Biochemist: A glutamate stands among valines and isoleucines on a strand of our target, the RNA-binding protein KhpA, and the binder is a nanobody.

The target sequence is: MGELVEIIAKALVDNPDEVEVNEIEGTQSVIIELKVAEEDMGKIIGKQGRIAKAIRTVVKAAAIKENKRVVVEIIQ

The starting nanobody is: DVQLVESGGGSVQAGGSLRLSCAASGKTSSLFAMGWFRQAPGKEREGVAAGSSITGRKYYADSVKGRFTVSLDNAENTVYLQMNSLKPEDTALYYCAAQLGGGIFTLGPDFYDYWGQGTQVTVSS

This is the structural model for those sequences.
């Protein structure tokens, strides 16, 4: 799951080499920590939100498939 | 199906405080985030503050940092907003919103699945 989030983020940010993803899987939840360059933060969590919307689509599908809560959190 | 009910709105003089609460009911087992949004007349709805029920992480809009505090009671599926040092520009209709299942934790309103009807906050000078 984190691998797909990483691929999407790297394809869409200006600084793909600064993208880091860490996945923490629990019994009822999955936490995906996403780190991006400061310059790319606005593209993920900003008004346009195209990157965030793509990530959300994948993560919602995974939550259904795995029957778990799946949250992507931007860290830093 | 999730229903969100806000309370605690009202009128207060500048410098005053209000505490908003919002209880979620229905199929809440997949709830992972709750937050507060506001819309002033002639403006777009904007994120104010939100919390993750999974990690306890919180986000705040820059305009409210240091003045507002969001908190979640996961056992009651309730989110609170403590609003201190209120200013006239805080006047708006305040909405509670929730994310369920899977998503990205953010203040972007487009990412929230369920919305309350709103509670009015009016701050007079």
């Amino acid at each position: 799951m984190g691998e797909l989030v990483e691929i999407i983020a790297k394809a869409l940010v200006d600084n793909p080499d600064e993208v880091e993803v860490n996945e923490i899987e629990g019994t009822q939840s999955v936490i995906i920590e996403l780190k991006v360059a400061e310059e790319d933060m606005g593209k993920i969590i900003g008004k346009q939100g195209r990157i965030a919307k793509a990530i959300r689509t994948v993560v919602k599908a995974a939550a259904i498939k795995e029957n778990k809560r799946v949250v992507v959190e931007i860290i830093q | 199906d999730v229903q969100l009910v806000e309370s605690g709105g009202g009128s207060v003089q500048a410098g005053g405080s209000l505490r908003l609460s919002c209880a979620a009911s229905g199929k809440t087992s997949s709830l992972f985030a709750m937050g507060w949004f506001r819309q002033a007349p002639g403006k777009e709805r904007e994120g104010v503050a939100a919390g993750s029920s999974i990690t306890g992480r919180k986000y705040y809009a820059d305009s409210v940092k240091g003045r507002f505090t969001v908190s979640l009671d996961n056992a009651e599926n309730t989110v609170y907003l403590q609003m201190n040092s209120l200013k006239p520009e805080d006047t708006a209709l305040y909405y509670c919103a929730a994310q369920l299942g899977g998503g990205i934790f953010t203040l972007g309103p487009d990412f929230y699945d369920y919305w309350g009807q709103g509670t009015q906050v009016t701050v007079s000078s």

Structural biologist: That is target Glu73. In the starting model, the binder's CDR2 loop surrounds it, while CDR3 pairs with the same strand and reaches the neighboring helices. Numbering is sequential along each chain, with no antibody scheme. All structures and binding effects here are computed, not measured.

Biochemist: The starting nanobody is our baseline. Would its CDR3 mutation p.Gly102Leu loosen its grip?

Structural biologist: Yes, the predicted grip loosens sharply. The glycine's backbone hydrogen-bonds to target Lys60, whereas the leucine design has no reliable placement. A branched, greasy side chain may fit poorly here.

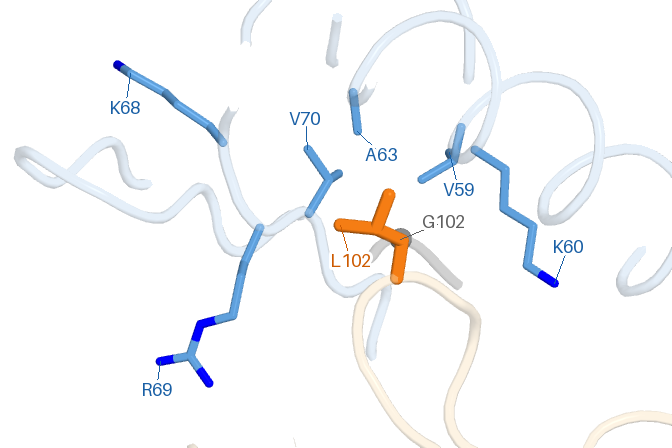
The p.Gly102Leu site near target Val59, Lys60, Ala63 and Val70, with the old side chain gray, the new one orange and target residues blue. Throughout, dashed lines are the polar contacts of just the one model drawn; the text goes by what most predictions agree on, which may be fewer bonds.

Biochemist: Can I order p.Ser29Pro/p.Tyr59Phe without worrying about losing binding?

Structural biologist: Yes, predicted binding holds about steady, and the baseline stays. CDR1 position 29 only grazes target Arg69 either way. In CDR2, removing the Tyr59 hydroxyl costs a hydrogen bond to the target's Ile74 backbone, and phenylalanine makes no lasting contact. That bond seems dispensable in this pairing.

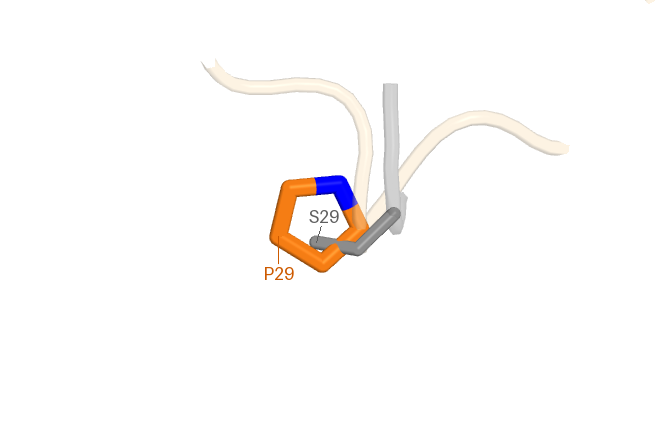
The p.Ser29Pro site, with no target residue close enough to draw.

Biochemist: What is the net effect of p.Ser53Thr/p.Thr106Val?

Structural biologist: A predicted gain, so this becomes the baseline. CDR2 position 53 gives up its hydrogen bond to target Arg69, while CDR3 position 106 goes from brushing target Ile45 to packing against it. Binder Arg57 gains a salt bridge to target Glu33, and binder Leu100 and Gly102 lose backbone bonds to target Lys60. Replacing a hydroxyl with a methyl plausibly suits the isoleucine, but neither mutation can be credited alone.

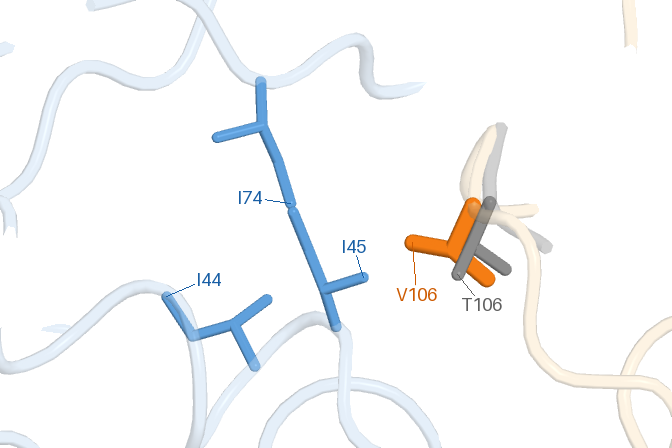
The p.Thr106Val site with target Ile44, Ile45 and Ile74.

Biochemist: Does p.Gly103Arg retain, exceed or fall short of the baseline's binding?

Structural biologist: It is predicted to fall far short. This CDR3 glycine pairs backbone to backbone with target Val70 and Val72, and arginine yields no trustworthy complex. Such close pairing probably leaves little room for a side chain.

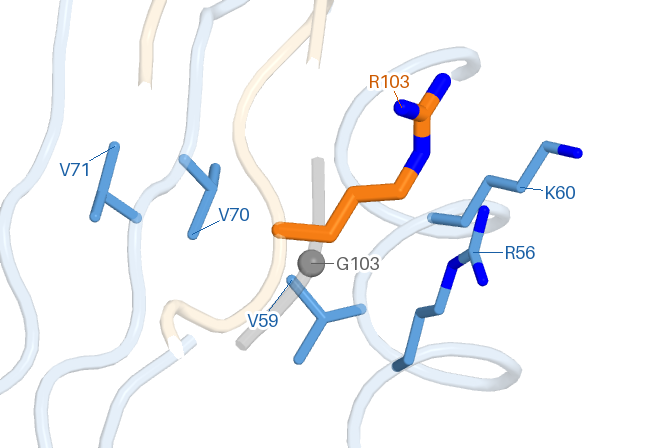
The p.Gly103Arg site with target Arg56, Val59, Lys60, Val70 and Val71.

Biochemist: Would p.Ser52Gly, in CDR2, lose grip?

Structural biologist: Yes, a great deal in the prediction. The serine hydrogen-bonds to target Glu73, and glycine offers nothing in its place. Binder Gly101 also loses its backbone bond to target Val70, and new packing elsewhere evidently fails to compensate. The hydroxyl likely helps anchor the loop.

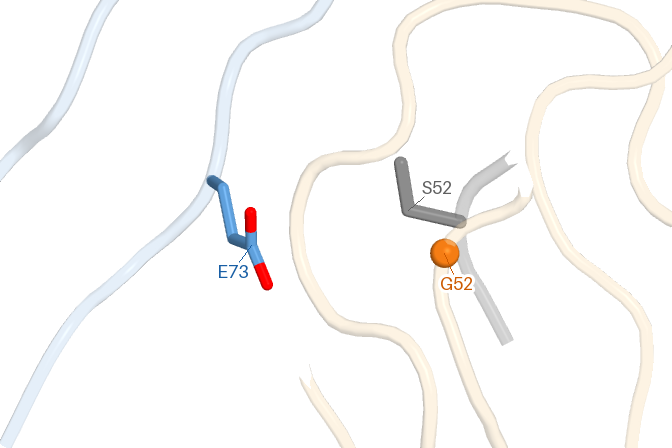
The p.Ser52Gly site with target Glu73.

Biochemist: Is p.Ile104Phe safe to order?

Structural biologist: No, expect binding to drop steeply. This CDR3 isoleucine nestles among target Ala52, Ile55, Val72 and Ile74. Phenylalanine keeps those partners and adds Ile44, but binder Gly101 loses its bond to target Val70. I infer that the pocket is particular about shape, and the ring disturbs the strand pairing.

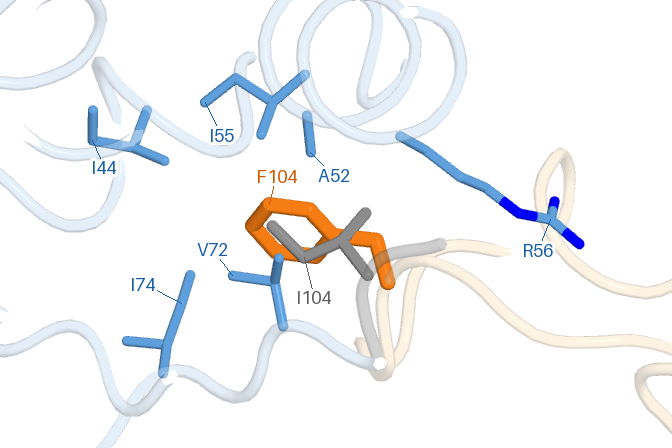
The p.Ile104Phe site with target Ile44, Ala52, Ile55, Val72 and Ile74.

Biochemist: What does p.Ser52Leu do overall?

Structural biologist: It brings a large predicted loss, with no dependable binding arrangement. Leucine cannot reproduce serine's hydrogen bond to target Glu73. Together with the glycine result, that suggests a need for a small polar group.

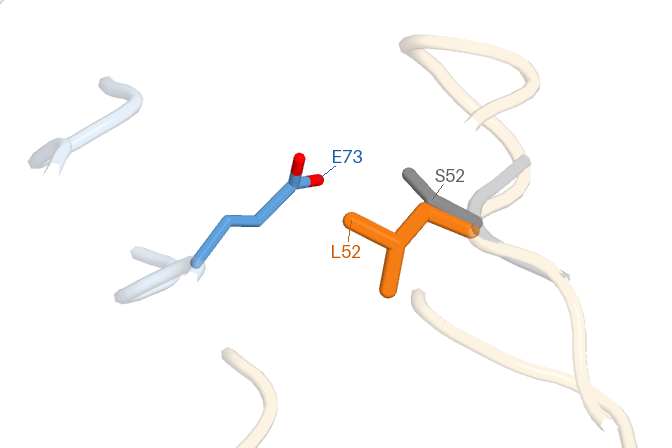
The p.Ser52Leu variant laid onto the earlier design's pose, with target Glu73.

Biochemist: How does p.Phe32Tyr/p.Gly102Arg compare with the baseline?

Structural biologist: Its computed binding falls far short. In the baseline, CDR1 Phe32 rests on target Val71, and binder Gly102 skims target Val59, Lys60, Ala63 and Val70. The new design has no convincing placement, so I cannot say whether the added hydroxyl, the arginine or both are responsible.

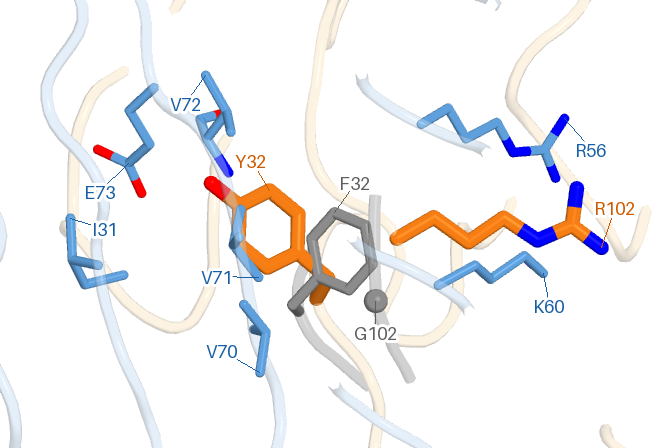
The p.Phe32Tyr/p.Gly102Arg variant laid onto the earlier design's pose, with target Ile31, Lys60, Val70 and Val71.

Biochemist: Would p.Phe105Val weaken the hold?

Structural biologist: No, the predicted hold tightens, and this is the new baseline. This CDR3 position keeps its backbone bond to target Val72 but stops packing on Glu73. Binder Arg57 now packs on target Ile75, and binder Tyr59 on target Ile74. Valine favors strand geometry, and its smaller size may let CDR2 settle closer.

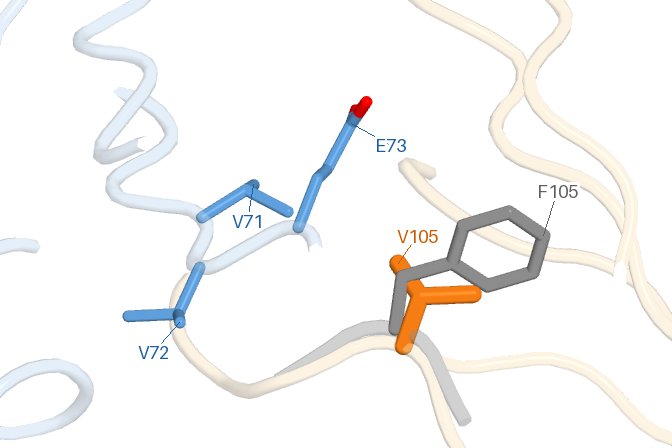
The p.Phe105Val site with target Val71, Val72 and Glu73.

Biochemist: Could I order p.Gly102Lys and keep binding?

Structural biologist: Yes, binding is predicted to improve, so we carry it forward. In the current baseline, glycine again has a backbone bond to target Lys60. Lysine instead lies along target Ala63, Glu66 and Val70 and hydrogen-bonds to the backbones of Glu66 and Lys68. Binder Ile54 and Tyr59 also gain packing on target Ser29 and Met41, respectively. A slender chain with an amine tip may reach where leucine cannot, though leucine and arginine were tried on earlier baselines.

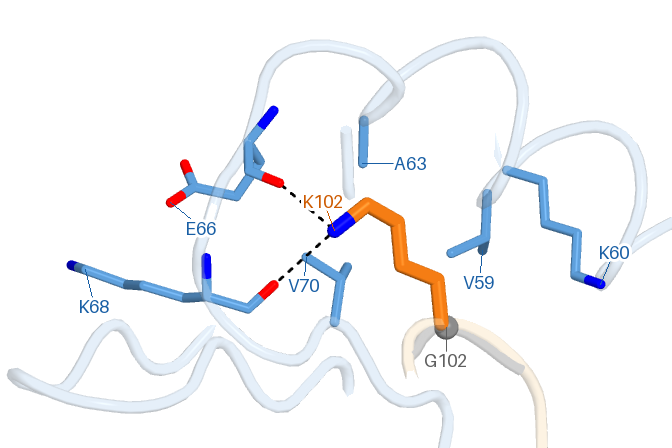
The p.Gly102Lys site with target Lys60, Ala63, Glu66, Lys68 and Val70.

Biochemist: What is the net result of p.Ile104Met?

Structural biologist: A heavy loss of predicted binding. Methionine keeps isoleucine's current partners, target Ala52, Ile55 and Val72, and adds Ile74, so the contacts don't explain it. Like phenylalanine, it lacks isoleucine's branch next to the backbone, which may matter.

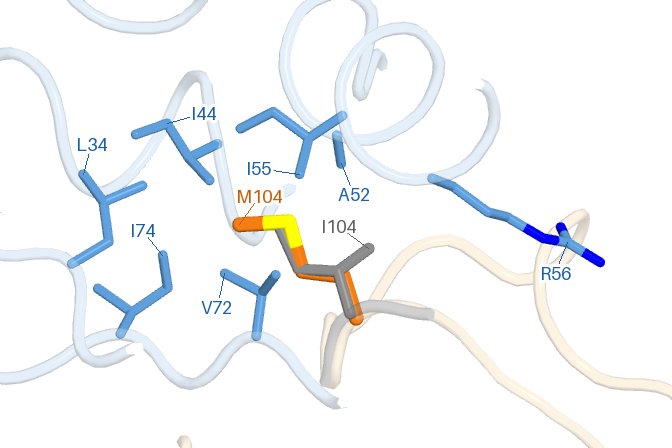
The p.Ile104Met site with target Ile44, Ala52, Ile55, Val72 and Ile74.

Biochemist: Where does p.Ser30Gln stand against the baseline?

Structural biologist: About level in predicted binding, so the baseline stays. This CDR1 serine only grazes target Arg69, and glutamine merely brushes Asn67 as well. The position seems too peripheral to matter much.

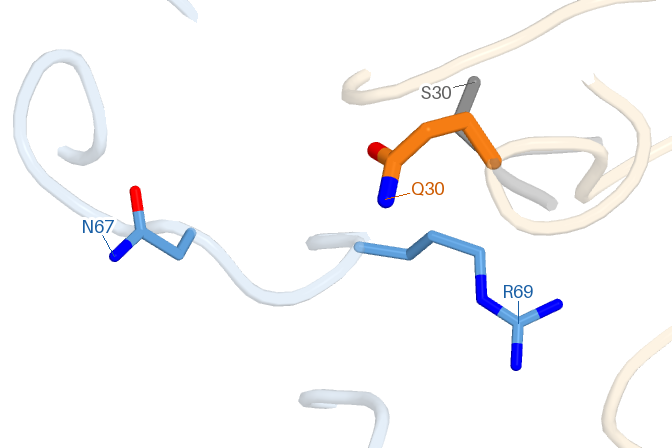
The p.Ser30Gln site with target Asn67 and Arg69.

Biochemist: Would p.Gly101Tyr cost any grip?

Structural biologist: Yes, the modelled grip is far weaker. This CDR3 glycine bonds backbone to backbone with target Val70, and the tyrosine design finds no credible fit. The ring may crowd the strand, or the loop may need glycine's flexibility.

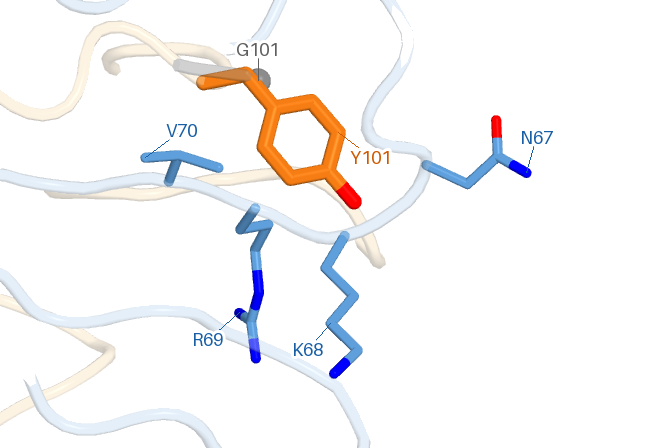
The p.Gly101Tyr variant laid onto the earlier design's pose, with target Asn67, Lys68, Arg69 and Val70.

Biochemist: Can I order p.Ile104Leu/p.Asp110Asn without risking binding?

Structural biologist: No, predicted binding drops sharply, and the placement is uncertain. Leucine moves the branch point in the pocket formed by target Ala52, Ile55 and Val72. Asparagine removes the charge behind CDR3 Asp110's salt bridge to target Lys53. Either could hurt.

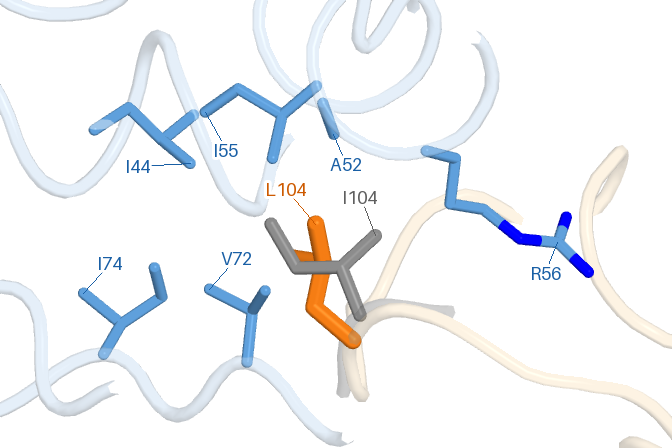
The p.Ile104Leu site with target Ala52, Ile55, Val72 and Ile74.

Biochemist: On balance, what does p.Arg57Asp do?

Structural biologist: It causes a large predicted loss. This CDR2 arginine forms salt bridges with target Glu33 and Glu73 and packs on Ile75. With aspartate, no reliable complex emerges, probably because a short, negative side chain now faces two acids.

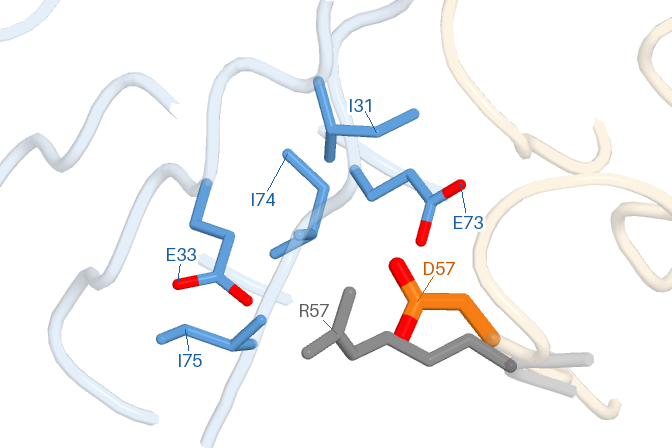
The p.Arg57Asp variant laid onto the earlier design's pose, with target Glu33, Glu73 and Ile75.

Biochemist: Does p.Gly103Glu/p.Ile104Arg match, beat or trail the baseline?

Structural biologist: It trails far behind in the prediction, with no settled placement. One charge replaces the glycine paired with target Val70 and Val72, and another replaces the isoleucine in the hydrophobic pocket. Both look unsuitable, though their effects cannot be separated.

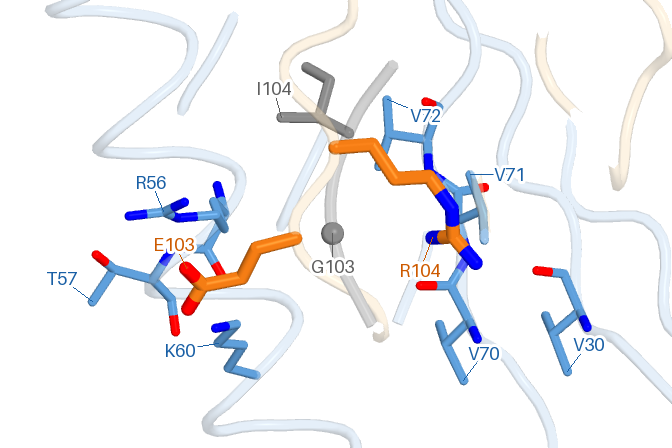
The p.Gly103Glu/p.Ile104Arg variant laid onto the earlier design's pose, with target Arg56, Lys60, Val70 and Val72.

Biochemist: Would the grip slacken with p.Thr55Ser/p.Phe111Glu?

Structural biologist: Yes, it is predicted to slacken greatly. In CDR2, serine keeps threonine's hydrogen bond to target Glu73 but loses its packing there and on Ile31. In CDR3, glutamate gains a salt bridge to target Arg56 but gives up phenylalanine's packing on Ala52 and Lys53. Binder Gly101 and Lys102 also lose bonds to target Val70 and Glu66, respectively. Lost packing may outweigh the new charge pair, but neither mutation is isolated.

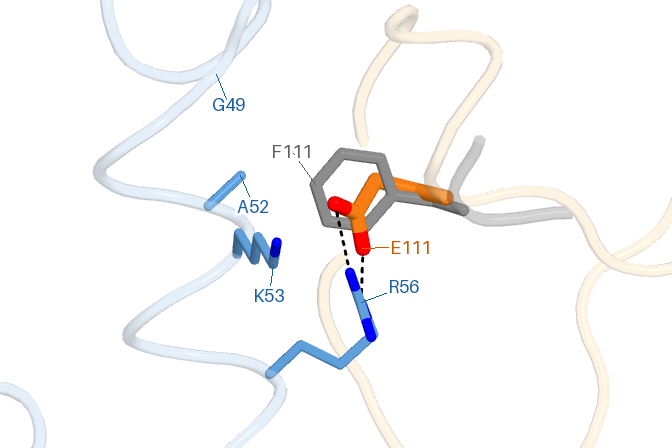
The p.Phe111Glu site with target Gly49, Ala52, Lys53 and Arg56.

Biochemist: Which design is best overall?

Structural biologist: The one carrying p.Ser53Thr/p.Gly102Lys/p.Phe105Val/p.Thr106Val. Its interface is confidently modelled, and its predicted binding is far better than the start's.

Its sequence is: DVQLVESGGGSVQAGGSLRLSCAASGKTSSLFAMGWFRQAPGKEREGVAAGSTITGRKYYADSVKGRFTVSLDNAENTVYLQMNSLKPEDTALYYCAAQLGKGIVVLGPDFYDYWGQGTQVTVSS

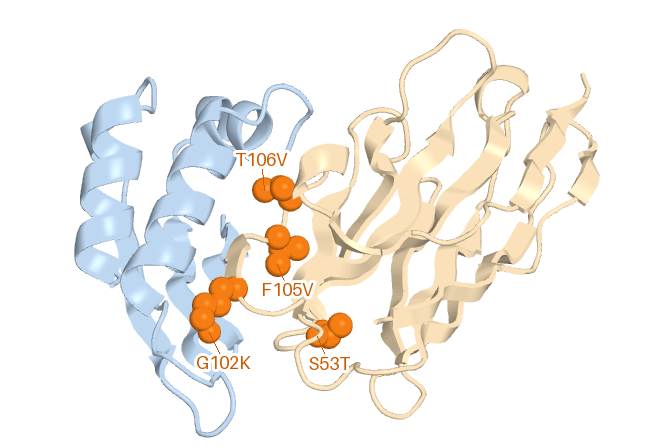
The final complex, with the target pale blue, the binder pale orange and side chains that differ from the start as orange spheres.

Biochemist: So what does this target want from a binder?

Structural biologist: The predictions favor a CDR3 that pairs with the target strand at Val70 and Val72, using glycines at binder positions 101 and 103 and a compact valine at 105. Binder Ile104 fills the hydrophobic pocket, and Lys102 reaches the target backbone at Glu66 and Lys68. Around target Glu73, they favor hydroxyls at binder 52 and 55, with positive Arg57 also bridging to target Glu33.

With less direct evidence, they favor binder Val106 on target Ile45, Phe32 on target Val71, and Asp110 and Phe111 against the helix bearing target Lys53. Binder positions 29 and 30 appear tolerant. The predictions argue against bulk at 101 or 103, leucine at 102, replacing Ile104, losing the hydroxyl at 52 and putting a negative charge at 57.